Researcher: The target is a helicase from Enterococcus, possibly a single domain of it: MKKVIVQYGGVSLNRLCQQLEENQIHLNAYANQLLRHPQLSLSADKQRAACVIVPLKELGLPQGGSLTEIFAAAPSYGLTCCTLEMALHFRLSYRQLANSTGLKSQGKAPAAAITIASVPLEKTDDFPKGFYVRRIDGVDWLRGYTCDARHQFAPDDLFLFQRRDPLSERLN

The starting nanobody, numbered sequentially along its chain, is: EVQLVESGGGLVQAGGSLRLFCAASGFISSDNLAAWLRQAPGKRREWVALISPEGRRRYADSVKDRFTISRDNAKNTVSLQMNSLKPEDTAIYFCARWLGLVKVLWGQGTQVTVSS

Here is the predicted structure of the unmutated complex.
Amino acid sequence: MKKVIVQYGGVSLNRLCQQLEENQIHLNAYANQLLRHPQLSLSADKQRAACVIVPLKELGLPQGGSLTEIFAAAPSYGLTCCTLEMALHFRLSYRQLANSTGLKSQGKAPAAAITIASVPLEKTDDFPKGFYVRRIDGVDWLRGYTCDARHQFAPDDLFLFQRRDPLSERLN
Amino acid sequence: EVQLVESGGGLVQAGGSLRLFCAASGFISSDNLAAWLRQAPGKRREWVALISPEGRRRYADSVKDRFTISRDNAKNTVSLQMNSLKPEDTAIYFCARWLGLVKVLWGQGTQVTVSS
Repeated sequence: MKKVIVQYGGVSLNRLCQQLEENQIHLNAYANQLLRHPQLSLSADKQRAACVIVPLKELGLPQGGSLTEIFAAAPSYGLTCCTLEMALHFRLSYRQLANSTGLKSQGKAPAAAITIASVPLEKTDDFPKGFYVRRIDGVDWLRGYTCDARHQFAPDDLFLFQRRDPLSERLN
Repeated sequence: EVQLVESGGGLVQAGGSLRLFCAASGFISSDNLAAWLRQAPGKRREWVALISPEGRRRYADSVKDRFTISRDNAKNTVSLQMNSLKPEDTAIYFCARWLGLVKVLWGQGTQVTVSS
């Protein structure tokens, strides 16, 4: 697991979108759907979160798994979802992604991508579940993704999770 | 409100076996990820076995080859066969169902105690 501090909050959505453009970070159509969603929540105050970049094989998923299996496994490792706001700030601060080609494997996350684990805004599978980040042909991307319950992520696929304080965890 | 109800817990000697059983108190769809988790005193709740609606099984390394998760979608039940039990398997065992990506229905738990 790779430790990352994500600083977020205290920045309007309009300012965040301006920063993405100023940093030449490109968005796909799914990312724009997430940004326009009326339930997208932003923090008024600056905050920081201890996060980890983790391959699925380190979550007890040596053959990978579905998004539901990933989210079911993460709490046993002291991990919880990030927010969509955290993904925006993460992309702006994390510029160390390895470059990849523009070719995309059908139904699979691209190589060297990091998926930001977050609670979906909609229940339907045809609406984006959240963001992932990658660098393609020298271009930095913040992208939205969809998947259904049958989709399988690979064991080396990378997810960003937030560390949970063990003392704040509830049994019920 | 629908609840999950675990049964089959109890006291067993090391090396013994138990079968846990999970049923719902009302209607829920059988098209969801099901799991058994456990929590020992002073420890985080940890998953031990997962089973998809299609029957794909996953196990934590600590229980692999000793525990078997099964589901009966027609009866909407989930079970956990626990063999070669060890004192470190002592915990409260919970049944869980994912009603959405992050919405989880939990059971009340059943105590399993493995004596040396």

Modeller: All structures and outcomes here are computed predictions, and none has been tested by experiment.

Researcher: The first step is W98R, in the binder's CDR3. What happens?

Modeller: Predicted binding is much weaker. W98 rests against T68 and A72 in a target helix, whereas the arginine variant has no reliable placement on the target. A broad aromatic ring probably covers these small side chains better than a flexible, charged one can.

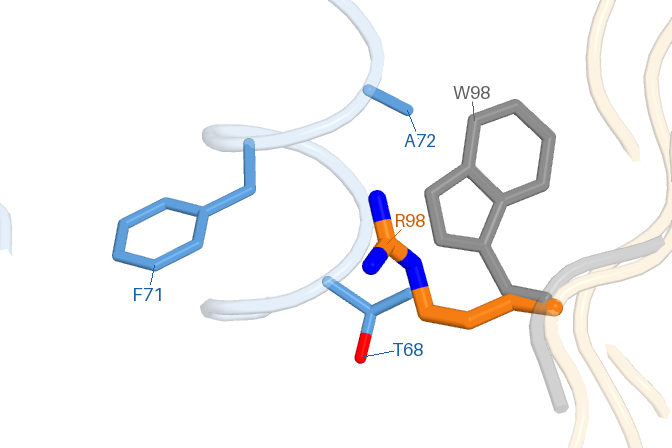
W98R is overlaid on the earlier pose near target T68, F71 and A72, with the old side chain gray, the new one orange and target residues blue. In every panel, a dashed line is a polar contact in that particular model; the discussion ignores those that don't recur across predictions.

Researcher: What about R56L and R58S in CDR2, with L101I in CDR3?

Modeller: Predicted affinity decreases sharply. In the baseline, R56 hydrogen bonds to target Q152, while R58 touches target L61, hydrogen bonds to the G64 backbone and forms a salt bridge with E69. Binder L101 sits against target L67, T68, F71 and P120. The variant's position is uncertain, and either the loss of the arginines or the altered branching at 101 could be responsible.

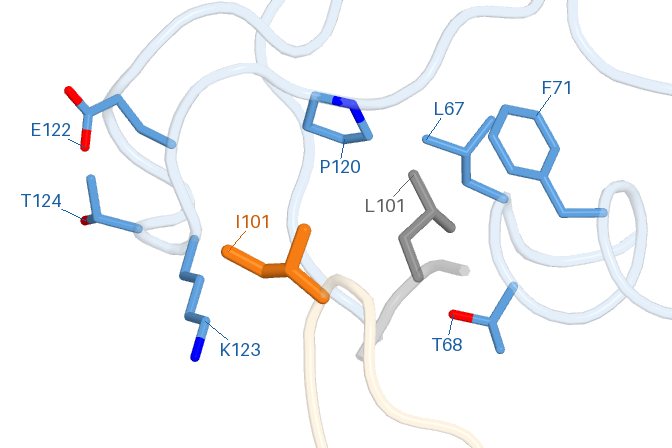
L101I is overlaid on the earlier pose beside target L67, T68, F71 and P120.

Researcher: And N32T in CDR1, together with R58K and G100D?

Modeller: Predicted binding is essentially unchanged, so the baseline stays. K58 keeps the hydrogen bond to target G64 and touches L61 and E69, though without the salt bridge. In CDR3, D100 gains a glancing contact with target K123. Position 32 has no consistent contact before or after.

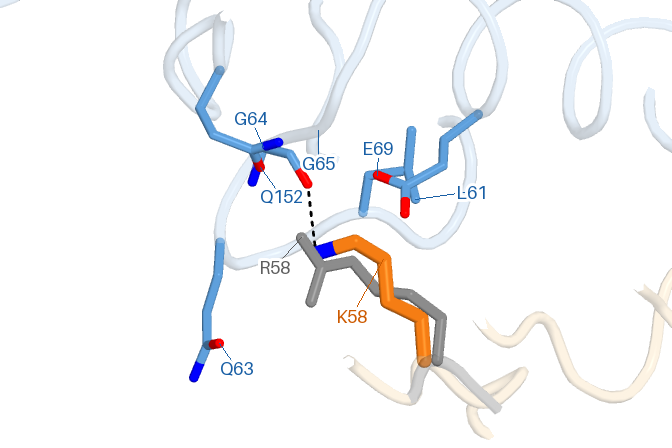
R58K is shown with target L61, G64 and E69.

Researcher: What does N32T do alone?

Modeller: It is predicted to impair binding severely, leaving no dependable bound arrangement. N32 has no lasting contact with the target, so the contacts don't explain this. The other two mutations in the previous step apparently offset the cost.

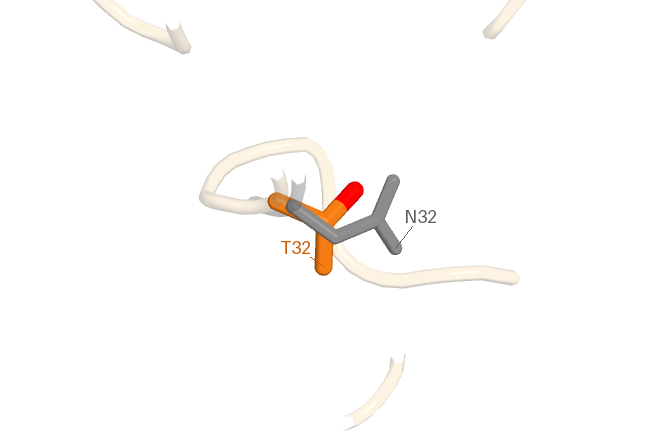
N32T is shown with no target residue near enough to draw.

Researcher: How do L50H and R58H in CDR2 fare with W98V?

Modeller: Predicted binding is greatly reduced, and the complex is poorly defined. L50 originally lies against target E69, which binder R58 also engages. Histidine probably lacks the reach of R58, and valine would cover less of target T68 and A72 than tryptophan does, but the three effects can't be separated.

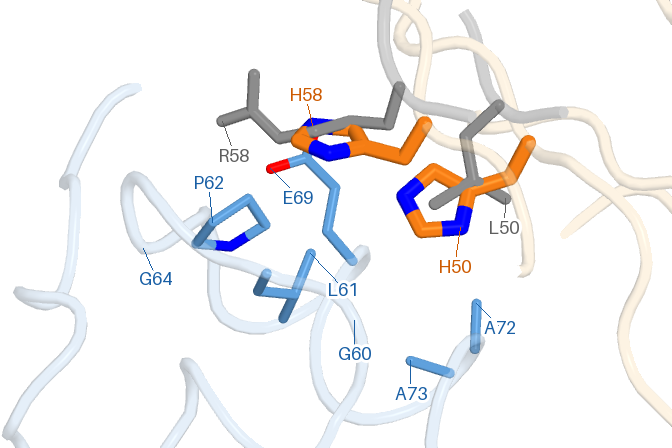
R58H and L50H appear with target L61, G64, E69 and A72.

Researcher: Next is L33F in CDR1, with L50D and E54Q in CDR2.

Modeller: That combination is expected to reduce affinity substantially. In the baseline, L33 touches target T68 and E69, and binder E54 forms a salt bridge with target R150. The variant has no trustworthy pose. Aspartate at 50 may repel target E69, phenylalanine may crowd the helix, and glutamine lacks the charge for the salt bridge.

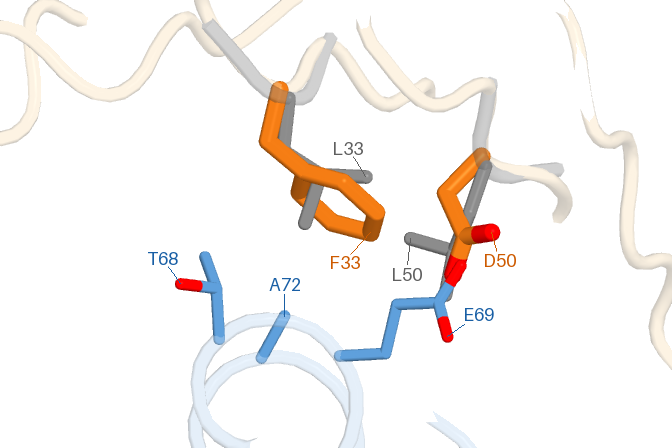
L33F and L50D are superimposed on the earlier pose near target T68, E69 and A72.

Researcher: What if the only mutation is L33A?

Modeller: Predicted affinity decreases steeply, and the binder can't be placed with confidence. Alanine is probably too short to reach target T68 and E69 as leucine does, which suggests that this packing matters.

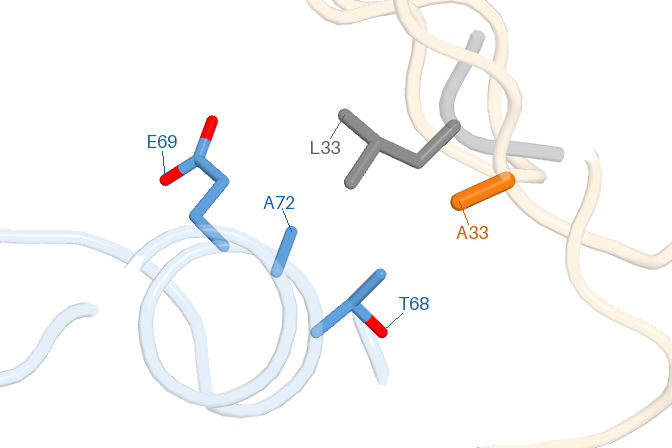
L33A is shown beside target T68, E69 and A72.

Researcher: And G100D by itself?

Modeller: Predicted binding is stronger, and this becomes the baseline. Glycine makes no consistent contact, while aspartate just brushes target K123. Attraction between opposite charges may help, or replacing glycine may stiffen CDR3. So light a contact leaves the reason uncertain.

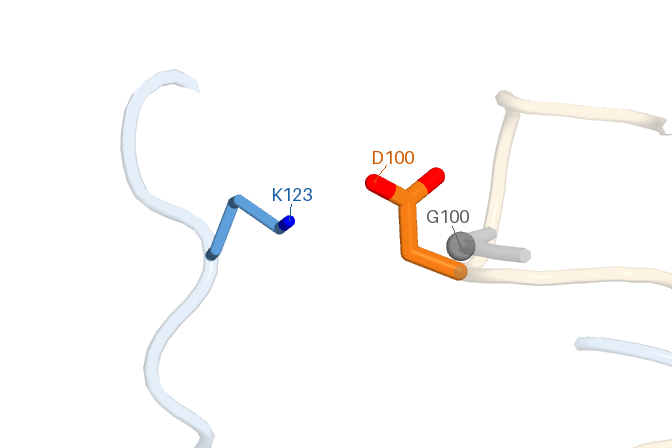
G100D is shown with target K123.

Researcher: With D100 carried forward, what comes of L50P, L101F and V102A?

Modeller: They are predicted to impair binding heavily, and no clear pose emerges. Proline could distort the strand where L50 meets target E69. In CDR3, phenylalanine may be too bulky for the patch that L101 occupies, and alanine would offer target V119 less surface than V102 does. Any of these could contribute.

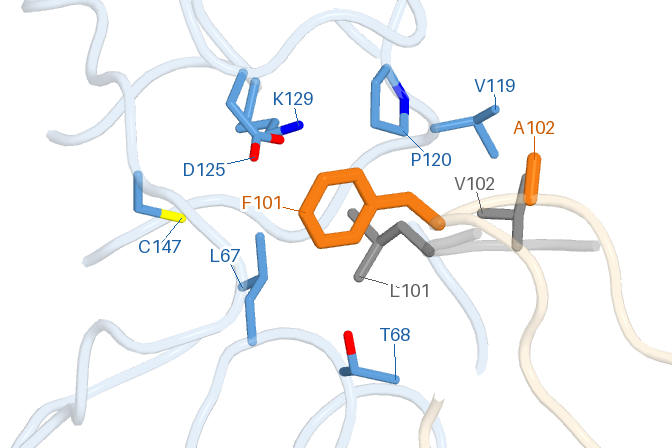
L101F and V102A are laid over the earlier pose near target L67, T68, V119 and P120.

Researcher: What about A34G in CDR1, with R57A and R58K in CDR2?

Modeller: Predicted affinity increases, so all three join D100 in the baseline. Positions 34 and 57 have no regular target contact before or after. K58 keeps the hydrogen bond to the target's G64 backbone and lies against E69, but lacks arginine's salt bridge and L61 contact. These contacts don't explain the gain, and no single mutation can take the credit.

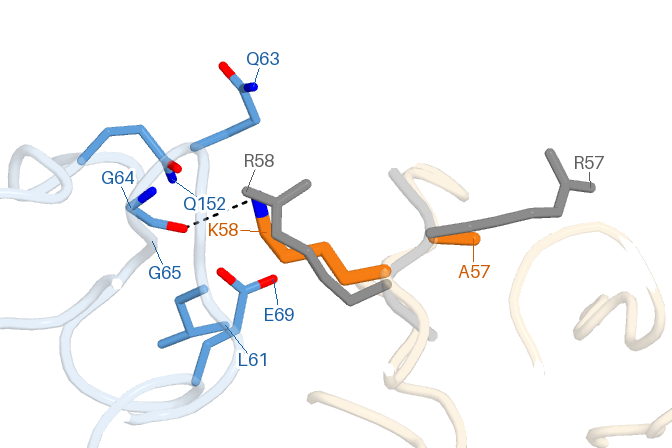
R58K and R57A appear with target L61, G64 and E69.

Researcher: How does L101W compare with that baseline?

Modeller: Predicted binding is far weaker. Tryptophan still meets target L67, T68, F71 and P120, and also reaches K129, so lost contacts at this position aren't the explanation. The large ring may fit awkwardly where leucine sits comfortably. Touching more of the target need not mean fitting it better.

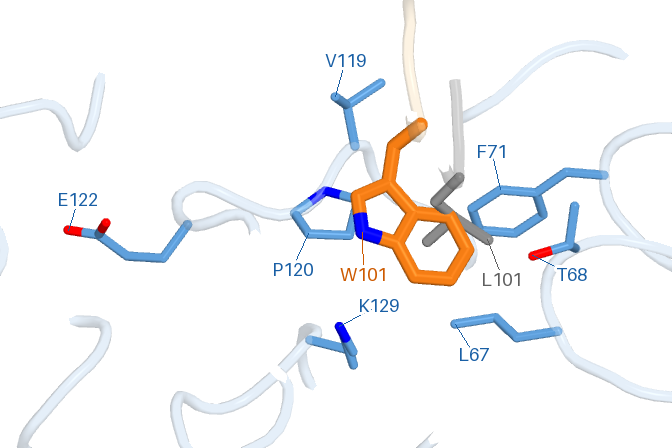
L101W is shown among target L67, T68, F71, P120 and K129.

Researcher: The next step combines L33R with D100Y and K103Y in CDR3.

Modeller: Predicted binding is strongly reduced, with no convincing placement. Arginine puts a long, charged group where L33 meets target T68 and E69, and D100Y removes the negative charge near target K123. Both are plausible costs. Binder K103 has no persistent contact, although its replacement could act indirectly.

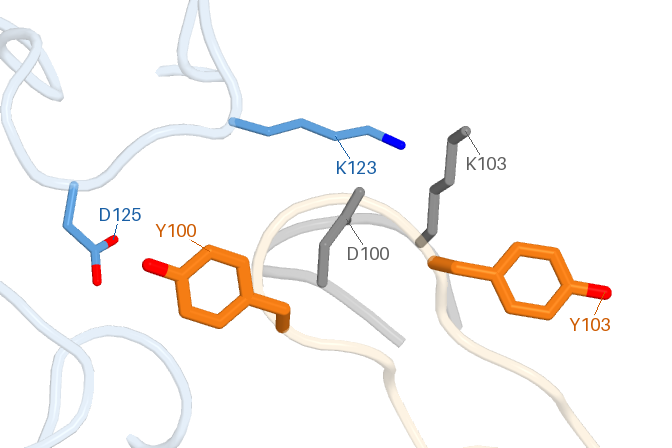
K103Y and D100Y are overlaid on the earlier pose near target K123 and D125.

Researcher: What does K58T do?

Modeller: It is expected to reduce affinity greatly. Threonine loses the hydrogen bond to target G64 and only grazes G60, L61 and E69. The effect spreads to the binder's framework, where W47 loses its hydrogen bond to the backbone of target L59 and its packing against L61. A long side chain at 58 seems to help seat this whole region.

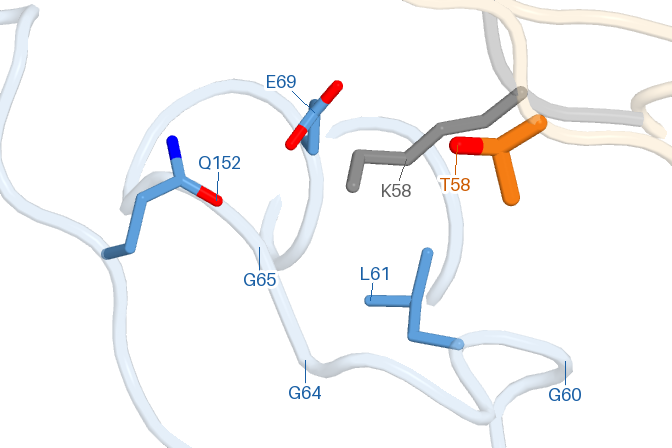
K58T is shown with target G60, L61, G64 and E69.

Researcher: And L101D?

Modeller: Predicted affinity decreases by a wide margin, and the binder's position becomes uncertain. Leucine's partners, target L67, T68, F71 and P120, form a largely nonpolar patch. Burying a carboxylate there would probably strip away its water with little compensation.

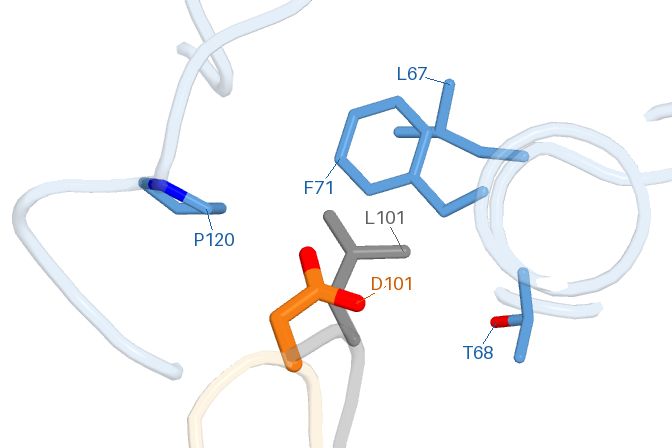
L101D is superimposed on the earlier pose among target L67, T68, F71 and P120.

Researcher: How about L50Y, V102I and K103A together?

Modeller: Predicted binding is much weaker, with no well-defined complex. In the baseline, L50 meets target E69, and binder V102 lies against target F71 and V119. Both replacements add bulk, so crowding is possible, but their effects can't be told apart from that of K103A.

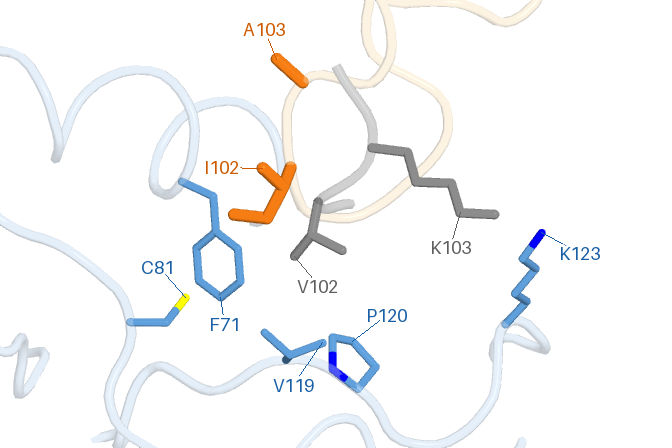
V102I and K103A are laid over the earlier pose near target F71, V119 and P120.

Researcher: What follows from L33S, Y59R and D100G?

Modeller: The set is predicted to impair binding severely, and it yields no reliable pose. Serine probably gives up leucine's packing against target T68 and E69, while D100G undoes an earlier gain. Y59, in CDR2, only skims target G60, and its part is unclear.

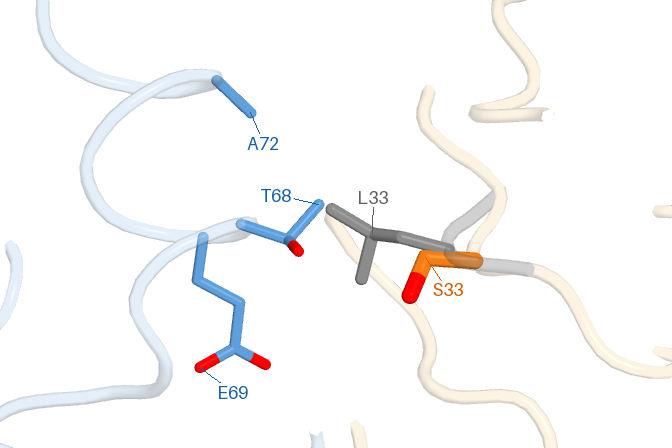
L33S is overlaid on the earlier pose beside target T68, E69 and A72.

Researcher: And L50N, R56K and V102D?

Modeller: Predicted binding is sharply reduced, and the placement is unresolved. V102D brings a charge to the spot facing the target's nonpolar F71 and V119, a likely penalty. L50N may also weaken packing against target E69, whereas binder R56 has only a faint contact with target Q152 to lose. None of the three is isolated here.

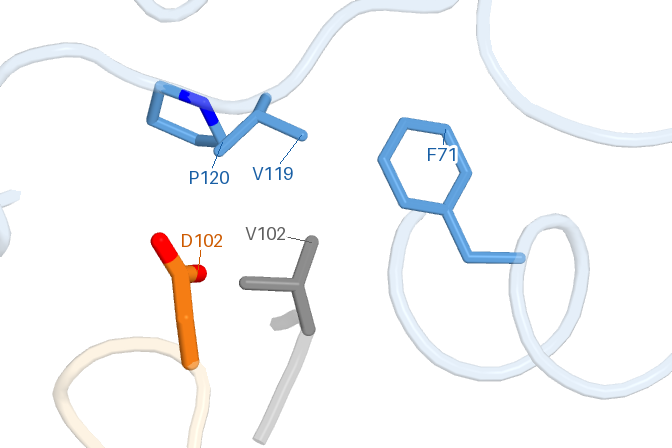
V102D is superimposed on the earlier pose near target F71, V119 and P120.

Researcher: Which design is best overall?

Modeller: The one carrying A34G, R57A, R58K and G100D. Its predicted binding is much stronger than the starting design's, and its interface is modelled with confidence. Its sequence is: EVQLVESGGGLVQAGGSLRLFCAASGFISSDNLGAWLRQAPGKRREWVALISPEGRAKYADSVKDRFTISRDNAKNTVSLQMNSLKPEDTAIYFCARWLDLVKVLWGQGTQVTVSS

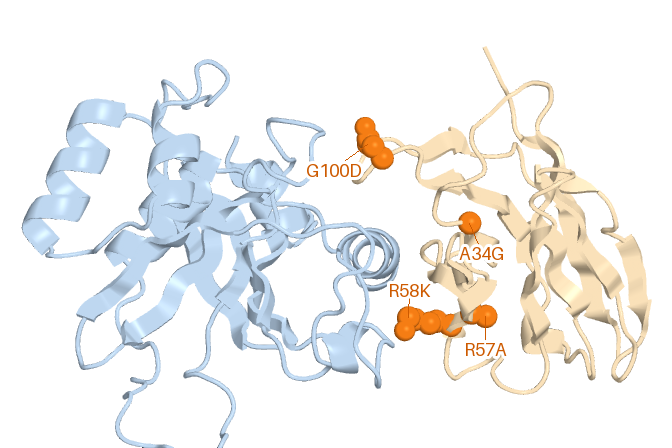
The final complex is shown with the target pale blue, the binder pale orange and the side chains that differ from the start as orange spheres.

Researcher: What does this target want from a binder?

Modeller: The predictions favor well-fitted hydrophobic side chains along the target helix spanning L67 to A73. Binder L33, L50 and W98 cover target T68, E69 and A72, while binder L101 and V102 meet the patch around target L67, F71, V119 and P120. Single mutations support keeping L33, W98 and L101; the case for L50 and V102 rests on combined changes. Framework W47 contacts target L59, G60, L61, A73 and S76, and framework R44 lies against target S76, Y77 and G78, though neither is varied.

At binder position 58, the predictions favor a long, positive side chain, lysine or arginine, that reaches the target's G64 backbone and E69. At 100, they prefer aspartate to glycine. They argue against shortening 33 or 58, putting arginine at 98, placing tryptophan or aspartate at 101, and introducing N32T alone.